# Designing a minibinder for a TetR-like protein from Paenibacillus

A tryptophan, with its broad double ring, is the landmark of this binding site. It belongs to a TetR-like C-terminal domain-containing protein from Paenibacillus, and it sits on a mostly helical surface that mixes greasy and polar side chains.

The target sequence: MNRQTFYYHFQDIYDLLGWIYITEALGAIQNNKSYATWQQGLLIILEYVESNKALCMNTCRSLGKEHLEMFLNQVLFELLSNVINEVSDSRAISEKDKTFIVQFYSHAFAGTLLDWIEDGMKTPCEAIVNHIIRLMDGRFMDAVERFKN

The starting design, a 63-residue minibinder: PKEEKKPAIAFLLASMKELIAKIIEIENKEDKTDEDEKRLEELFEELYRAAEEVEEAIEELER

A model of the two together, with the target as the first chain:
């Protein structure tokens, strides 16, 4: 009922911008959040940021950097939650531990993307995604296995 | 229908991003002129109007 009053929930223009980013990015990745497809979902997130390059870079250089960070963490959390839920045995690993794993990687991915944005997005999106994929090879399964009871 | 509202929302969101970009550009100026301040007022009014349209469109989808 009251979520339709989003205008009254924003404290400043960067809150509104963050909401717009989240809304558009979550829509864009909706079919690419599985263990088999998360790599494409991540690429879509980077491509979304690149398609909004001037605004994202200006946000990073202004008082809005915190809001950009929140956007990246939220979208990455959604992406990675779906992956971890898929690869985990929910009876063998607690929801608290799943959340910790997802949050840990979300922060790592978000920090990497923020650095990329601040440096002017000079590295091609595919190159960053490929580095992350190589780093994460087997790591989702390893993380879940380490936290199983 | 819902599909007609989705394209309208996407268009409005894109327009809002353009308005926000202009607002940020002016707000980052060190010495704003009176013309800059007038432009900011106009941009905020346009942004708030677009936000109201998005809110209405979302309410109709949730019905």
């Amino acid at each position: 009922m009251n979520r339709q009053t989003f205008y009254y929930h924003f404290q400043d223009i960067y809150d509104l911008l963050g909401w717009i980013y989240i809304t558009e990015a979550l829509g864009a990745i909706q079919n690419n959040k599985s263990y088999a497809t998360w790599q494409q979902g991540l690429l879509i997130i980077l491509e979304y940021v690149e398609s909004n390059k001037a605004l994202c870079m200006n946000t990073c250089r202004s008082l809005g950097k915190e809001h950009l960070e929140m956007f990246l963490n939220q979208v990455l959390f959604e992406l990675l939650s779906n992956v971890i839920n898929e690869v985990s045995d929910s009876r063998a690993i607690s929801e608290k531990d799943k959340t910790f794993i997802v949050q840990f990687y979300s922060h790592a991915f978000a920090g990497t993307l923020l650095d990329w944005i601040e440096d002017g997005m000079k590295t091609p999106c595919e190159a960053i995604v490929n580095h992350i994929i190589r780093l994460m090879d087997g790591r989702f399964m390893d993380a879940v296995e380490r936290f199983k009871n | 229908p819902k599909e007609e509202k989705k394209p309208a929302i996407a268009f409005l969101l894109a327009s809002m991003k353009e308005l926000i970009a202009k607002i940020i550009e002016i707000e980052n100026k060190e010495d704003k002129t009176d013309e800059d301040e007038k432009r900011l007022e106009e941009l905020f009014e346009e942004l708030y109007r677009a936000a109201e349209e998005v809110e209405e469109a979302i309410e109709e989808l949730e019905r």

All structures and binding effects here come from computation, not from measurement. In each round, a script edits the best design so far, called the parent, and the result is compared with that parent.

At the start, the binder's first helix lays Leu13, Met16, Ile20, Ile23 and Ile24 against the target, while its Lys17 forms a salt bridge with target Glu24. From the second helix, binder Val54 and Ile58 meet the tryptophan, target Trp19.

## Round 1: Leu13→Thr/Phe44→Leu/Glu59→Ile

Together, these edits reduce predicted binding. Binder Thr13 keeps the leucine's contacts with target Ile20 and Glu24 and adds a hydrogen bond to the latter. Binder Leu44 only grazes the target, and position 59 has no lasting contact either way. The pose also shifts, and no single edit can be blamed. The parent stays.

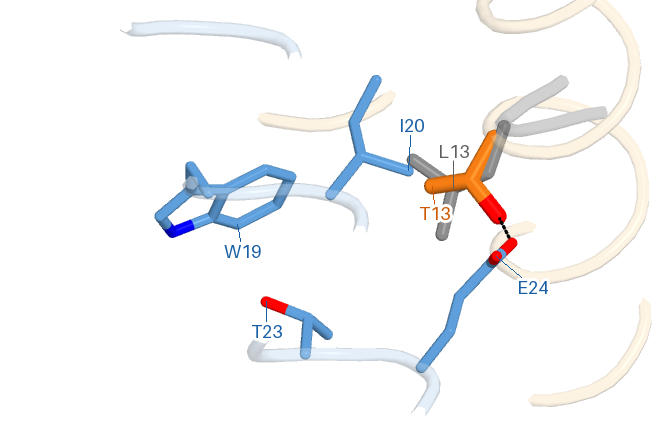
Leu13→Thr near target Trp19, Ile20, Thr23 and Glu24, with the old side chain in gray, the new one in orange and target residues in blue. Each close-up shows one of several predicted models, with close polar atoms joined by dashes; a bond that most other predictions lack is treated as absent in the text.

## Round 2: Ile20→Ser

Predicted binding is reduced with serine here, so the edit is dropped. Binder Ile20 rests against target Ile13, Leu16 and Leu17, and serine loses Leu16. New contacts elsewhere, including with target Arg3, do not compensate. A small polar group probably covers this greasy patch poorly.

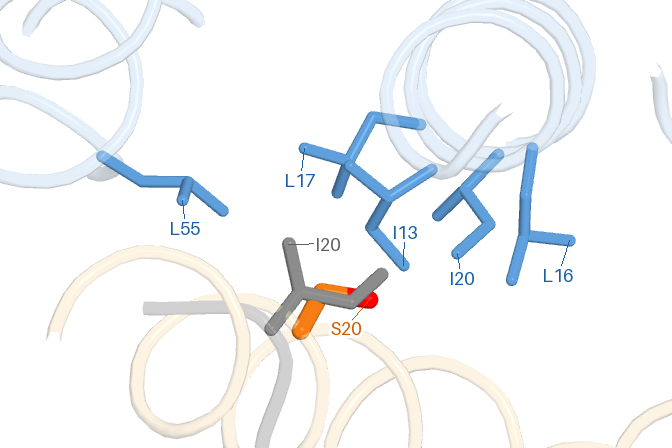
Ile20→Ser beside target Ile13, Leu16, Leu17, Ile20 and Leu55.

## Round 3: Val54→Glu

This swap also reduces predicted binding and is discarded. Glutamate still touches target Trp19, but binder Met16 loses target Leu16. The likely cost is holding a charged group against a ring that valine met with plain hydrocarbon.

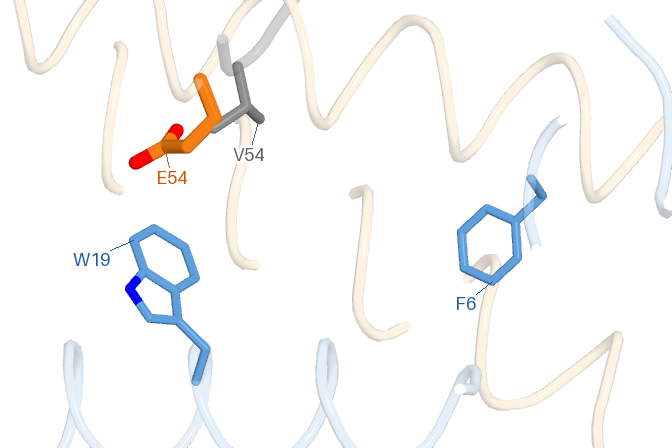
Val54→Glu with target Phe6 and Trp19.

## Round 4: Ile24→Arg/Glu59→Thr/Glu62→Pro

The combination sharply reduces predicted binding, and the parent stands. The variant cannot be placed reliably on the target, so its contacts are unknown. Of the replaced binder residues, only Ile24 had a steady partner, target Tyr14. Losing that contact may matter, but proline can also disrupt a helix.

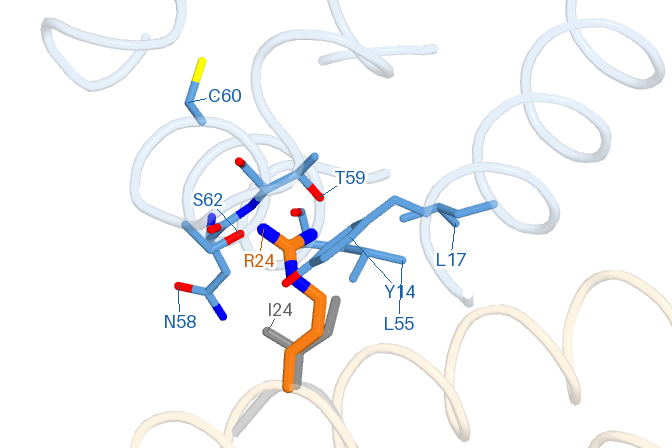
Ile24→Arg, overlaid on the parent's pose, near target Tyr14, Leu17, Leu55 and Asn58.

## Round 5: Leu13→Tyr/Ile24→Asn/Glu55→Ala

Predicted binding is greatly reduced, and none of these edits is kept. Binder Tyr13 reaches further than leucine, adding target Trp19 and Thr23. However, binder Asn24 only brushes target Tyr14, Ala55 gives up a faint contact with target Phe6, and binder Ile20 loses target Leu16. Weaker hydrophobic packing is a plausible cause, though the edits cannot be separated.

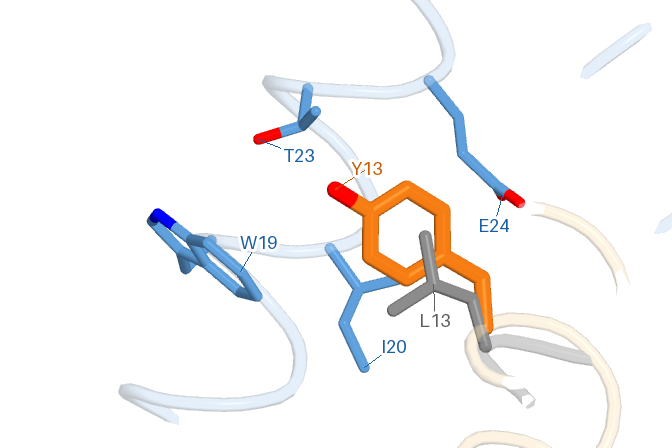
Leu13→Tyr among target Trp19, Ile20, Thr23 and Glu24.

## Round 6: Lys17→Arg

With this one edit, predicted binding is heavily reduced, so lysine stays. Arginine preserves the salt bridge to target Glu24 and the hydrogen bond to target Asn52, while trading target Ile20 for Tyr21. Those contacts hardly explain so large a drop. Arginine's broad, flat tip may fit less well, even though its charge is the same.

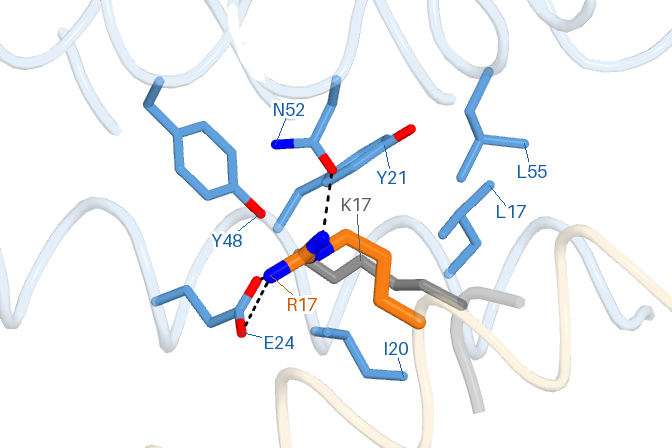
Lys17→Arg surrounded by target Ile20, Tyr21, Glu24, Asn52 and Leu55.

## Round 7: Ala21→Val

Valine reduces predicted binding and is not carried forward. It firms up the alanine's slight contact with target Leu55, and binder Glu41 gains a salt bridge to target Arg3. Both look like gains, so the contacts leave this result unexplained.

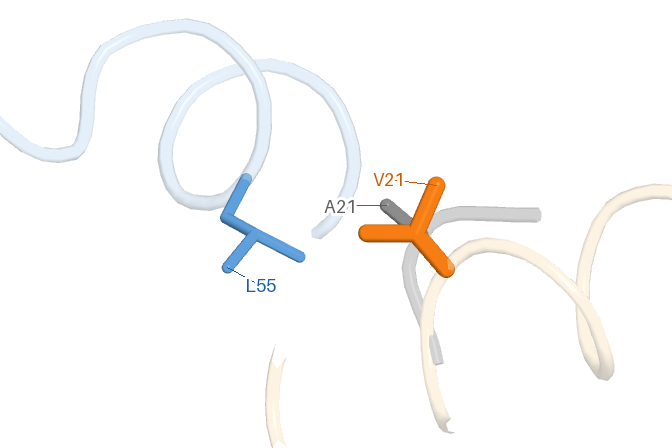
Ala21→Val next to target Leu55.

## Round 8: Met16→Val

Predicted binding is reduced here too, leaving the parent in place. Valine touches target Leu16 and Ile20 just as methionine does, but binder Ile20 and Ile23 both lose target Ile13. The long, flexible methionine may help its neighbors settle against the target.

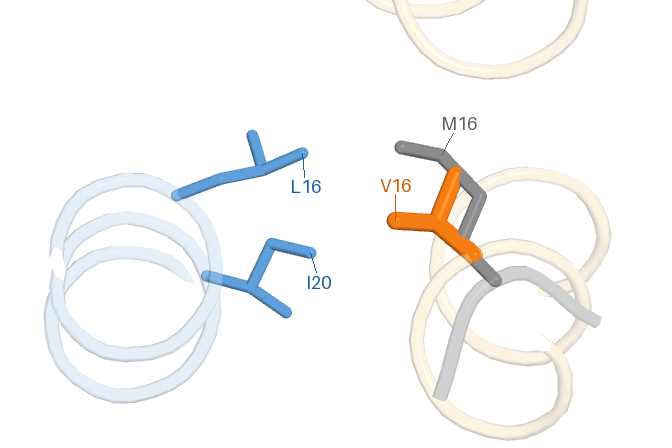
Met16→Val against target Leu16 and Ile20.

## Round 9: Glu55→Phe

Phenylalanine improves predicted binding, and this design becomes the parent. The binder's glutamate only skimmed target Phe6, whereas the new ring nestles against target Phe10 and Trp19. Burying a ring among aromatic neighbors probably outweighs the contact that binder Ile20 loses with target Ile13.

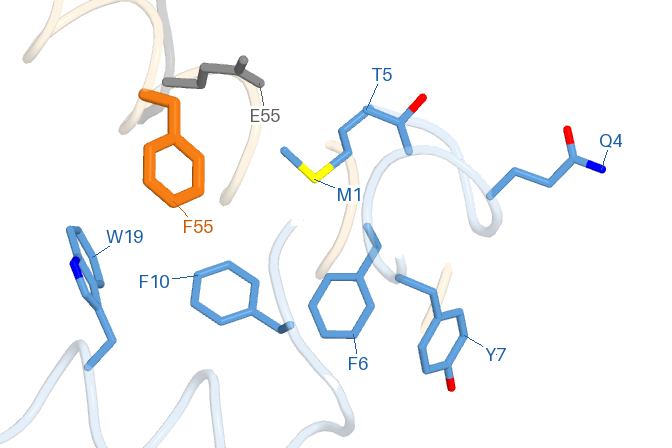
Glu55→Phe near target Phe6, Phe10 and Trp19.

## Round 10: Ile20→Trp/Ile24→Gln/Val54→Leu

These edits leave predicted binding far below the parent's, and all are dropped. No trustworthy pose emerges. In the parent, the replaced residues meet target Leu16, Leu17, Tyr14 and Trp19. Crowding by the binder's new tryptophan and the polar glutamine are both suspects, but neither is tested alone.

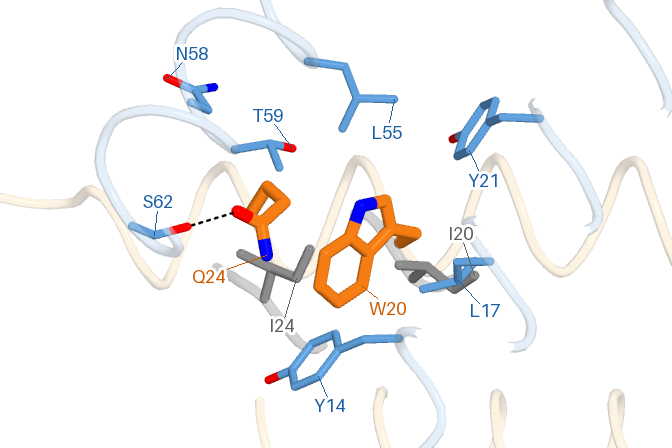
Ile20→Trp/Ile24→Gln with target Tyr14, Leu17, Tyr21, Leu55 and Asn58.

## Round 11: Glu52→Gln

Predicted binding is essentially unchanged, so the parent is retained. A marginal contact with target Met1 disappears, and binder Tyr48 loses target Arg3. The charge at this edge of the interface seems to matter little.

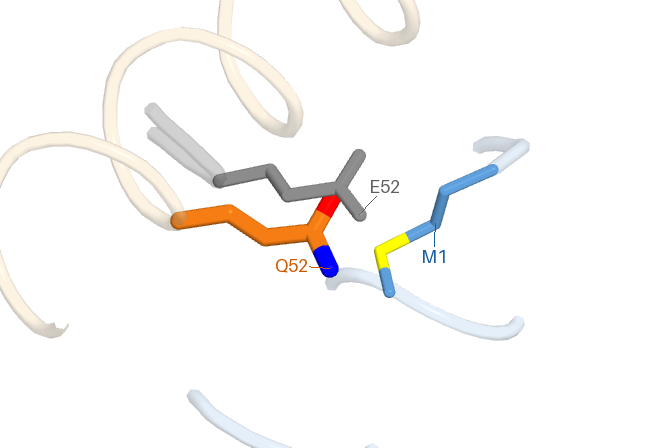
Glu52→Gln near target Met1.

## Round 12: Leu13→Lys

Predicted binding is improved, and binder Lys13 joins the parent. It keeps target Ile20 and Glu24, adds Trp19 and hydrogen-bonds to target Thr23. Elsewhere, binder Leu47 gains contact with target Ile13, and binder Tyr48 touches and hydrogen-bonds to target Tyr7.

Lysine probably suits this mixed surface because its hydrocarbon stem can lie along nonpolar groups while its tip finds a polar partner. Threonine and tyrosine were tried only alongside other edits, so they offer no clean comparison.

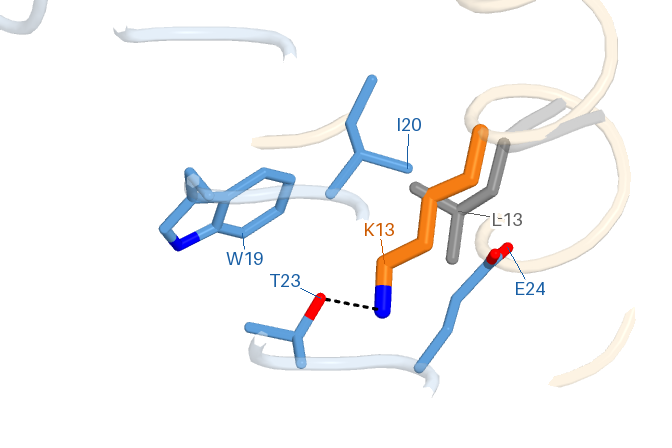
Leu13→Lys with target Trp19, Ile20, Thr23 and Glu24.

## Round 13: Ala21→Leu

Leucine leaves predicted binding about unchanged and is not adopted. It spreads over target Ala54, Leu55 and Asn58, well beyond the alanine's reach. As with valine, more contact at this position brings no predicted benefit.

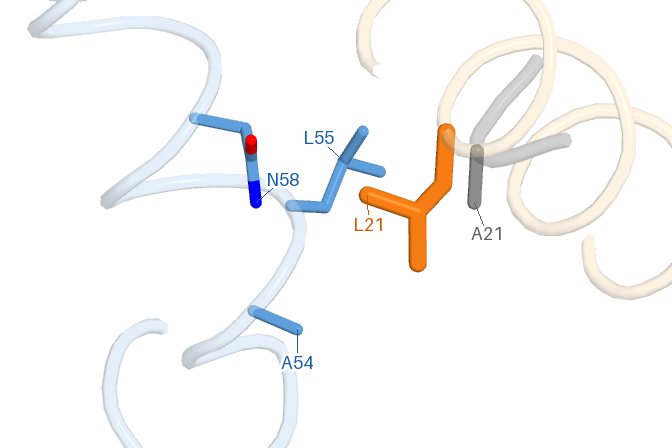
Ala21→Leu beside target Ala54, Leu55 and Asn58.

## Round 14: Lys17→Arg/Arg49→Tyr/Phe55→Tyr

This set reduces predicted binding, and the parent holds. Binder Arg17 reproduces the lysine's contacts, and position 49 stays peripheral. Binder Tyr55 keeps target His9, which Phe55 also touches in this parent, but loses target Phe10 and Trp19. That lost packing may contribute, although arginine was already costly by itself in round 6.

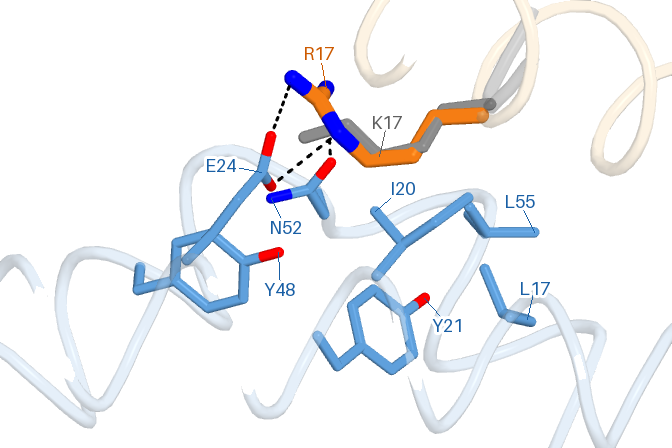
Lys17→Arg among target Ile20, Glu24, Asn52 and Leu55.

## Round 15: Ile20→Val

Predicted binding is roughly unchanged, and isoleucine stays. Valine touches target Ile13 in place of Leu16 and Leu17, while binder Ile23 loses target Ile13. Set beside the serine result, this suggests the position tolerates a smaller side chain if it remains hydrophobic.

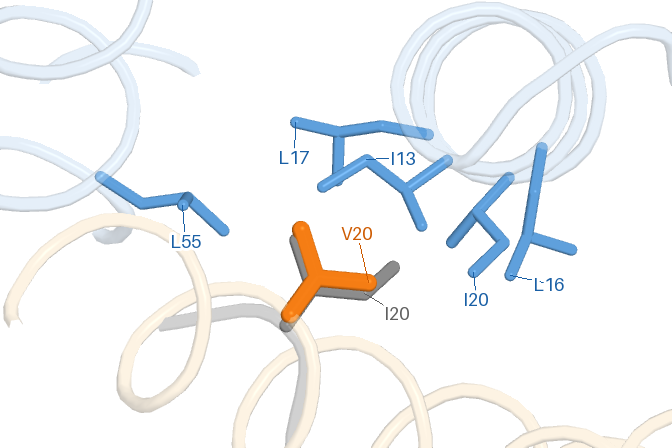
Ile20→Val near target Ile13, Leu16 and Leu17.

## Round 16: Ala21→Asp

With aspartate, predicted binding is again about unchanged, so alanine remains. The new side chain leans on target Leu55 and hydrogen-bonds to target Asn58. That bond may only repay the cost of drawing a charged group partly out of water.

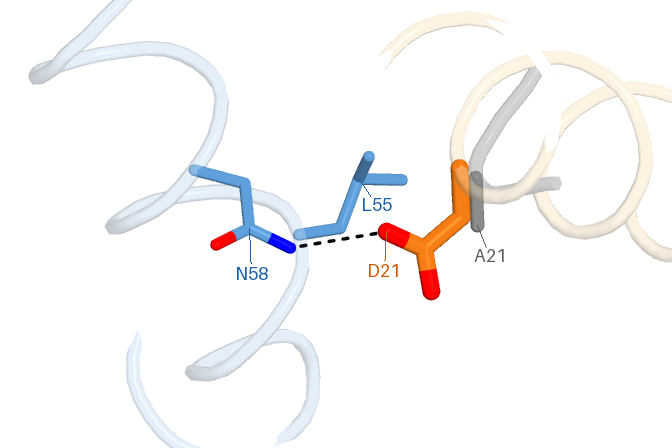
Ala21→Asp with target Leu55 and Asn58.

## Round 17: Ala21→Asn/Asn28→Leu/Ala51→Val

Predicted binding is improved, and all three edits are kept. Binder Asn21 makes the same contacts as aspartate, without the charge. Binder Leu28 reaches target Arg61 and Ser62, where asparagine had no steady partner. Binder Val51 fits against target Phe6, Phe10 and Leu16, where alanine only grazed Phe6.

Binder Tyr48 loses its hydrogen bond to target Tyr7, but the added packing plausibly makes up for it. The gain belongs to the set, since none of these edits is tested alone.

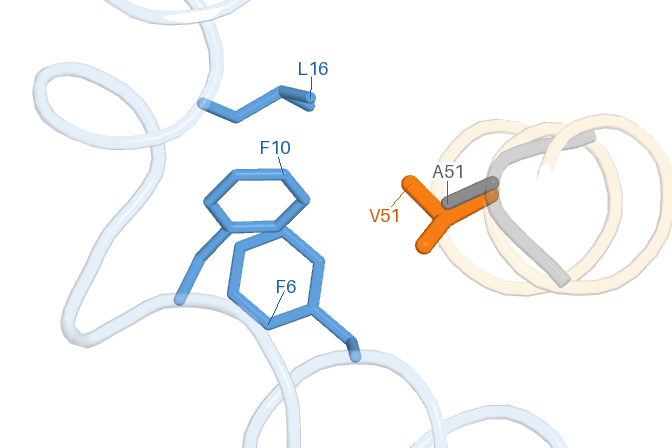
Ala51→Val among target Phe6, Phe10 and Leu16.

## The final design

The best design overall carries Leu13→Lys/Ala21→Asn/Asn28→Leu/Ala51→Val/Glu55→Phe. Its predicted binding is greatly improved over the start, and its interface is modelled with confidence.

Its sequence: PKEEKKPAIAFLKASMKELINKIIEIELKEDKTDEDEKRLEELFEELYRAVEEVFEAIEELER

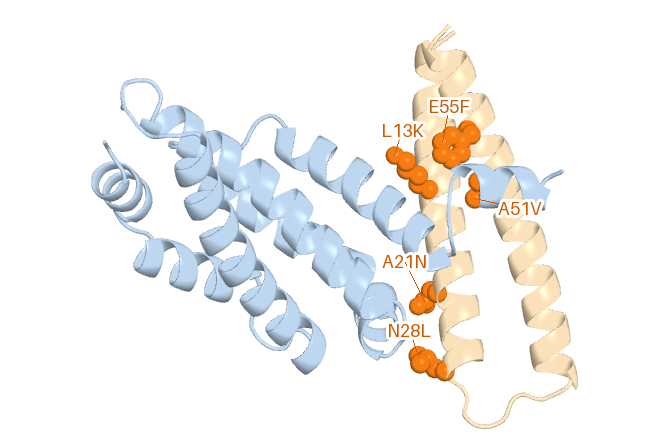
The whole final complex, with the target in pale blue, the binder in pale orange and side chains that differ from the start as orange spheres.

## What this target wants from a binder

The predictions favor hydrophobic cover for target Phe6, Phe10 and Trp19, supplied by binder Val51, Val54, Phe55 and Ile58. Phenylalanine at 55 has the clearest support, as it improves predicted binding by itself. Over target Ile13, Leu16, Leu17 and Ile20, they favor methionine at binder position 16 and isoleucine or valine at 20. Binder Ile23, Phe44 and Leu47 complete that patch, while binder Ile24 covers target Tyr14 and binder Tyr48 meets target Phe6 and Tyr7.

Where the surface turns polar, the predictions favor lysines. Binder Lys13 hydrogen-bonds to target Thr23, and binder Lys17 pairs with target Glu24 and Asn52. Binder Asn21 and Leu28 extend the interface toward target Asn58, Arg61 and Ser62, though their individual worth is unknown.

The binder edits to avoid, on these predictions, are arginine at 17, serine at 20, glutamate at 54 and valine at 16 or 21. Polar replacements for binder Ile24 also look risky, since every design carrying one fares much worse, though always with other edits present. An extra contact or hydrogen bond is not enough by itself to improve predicted binding.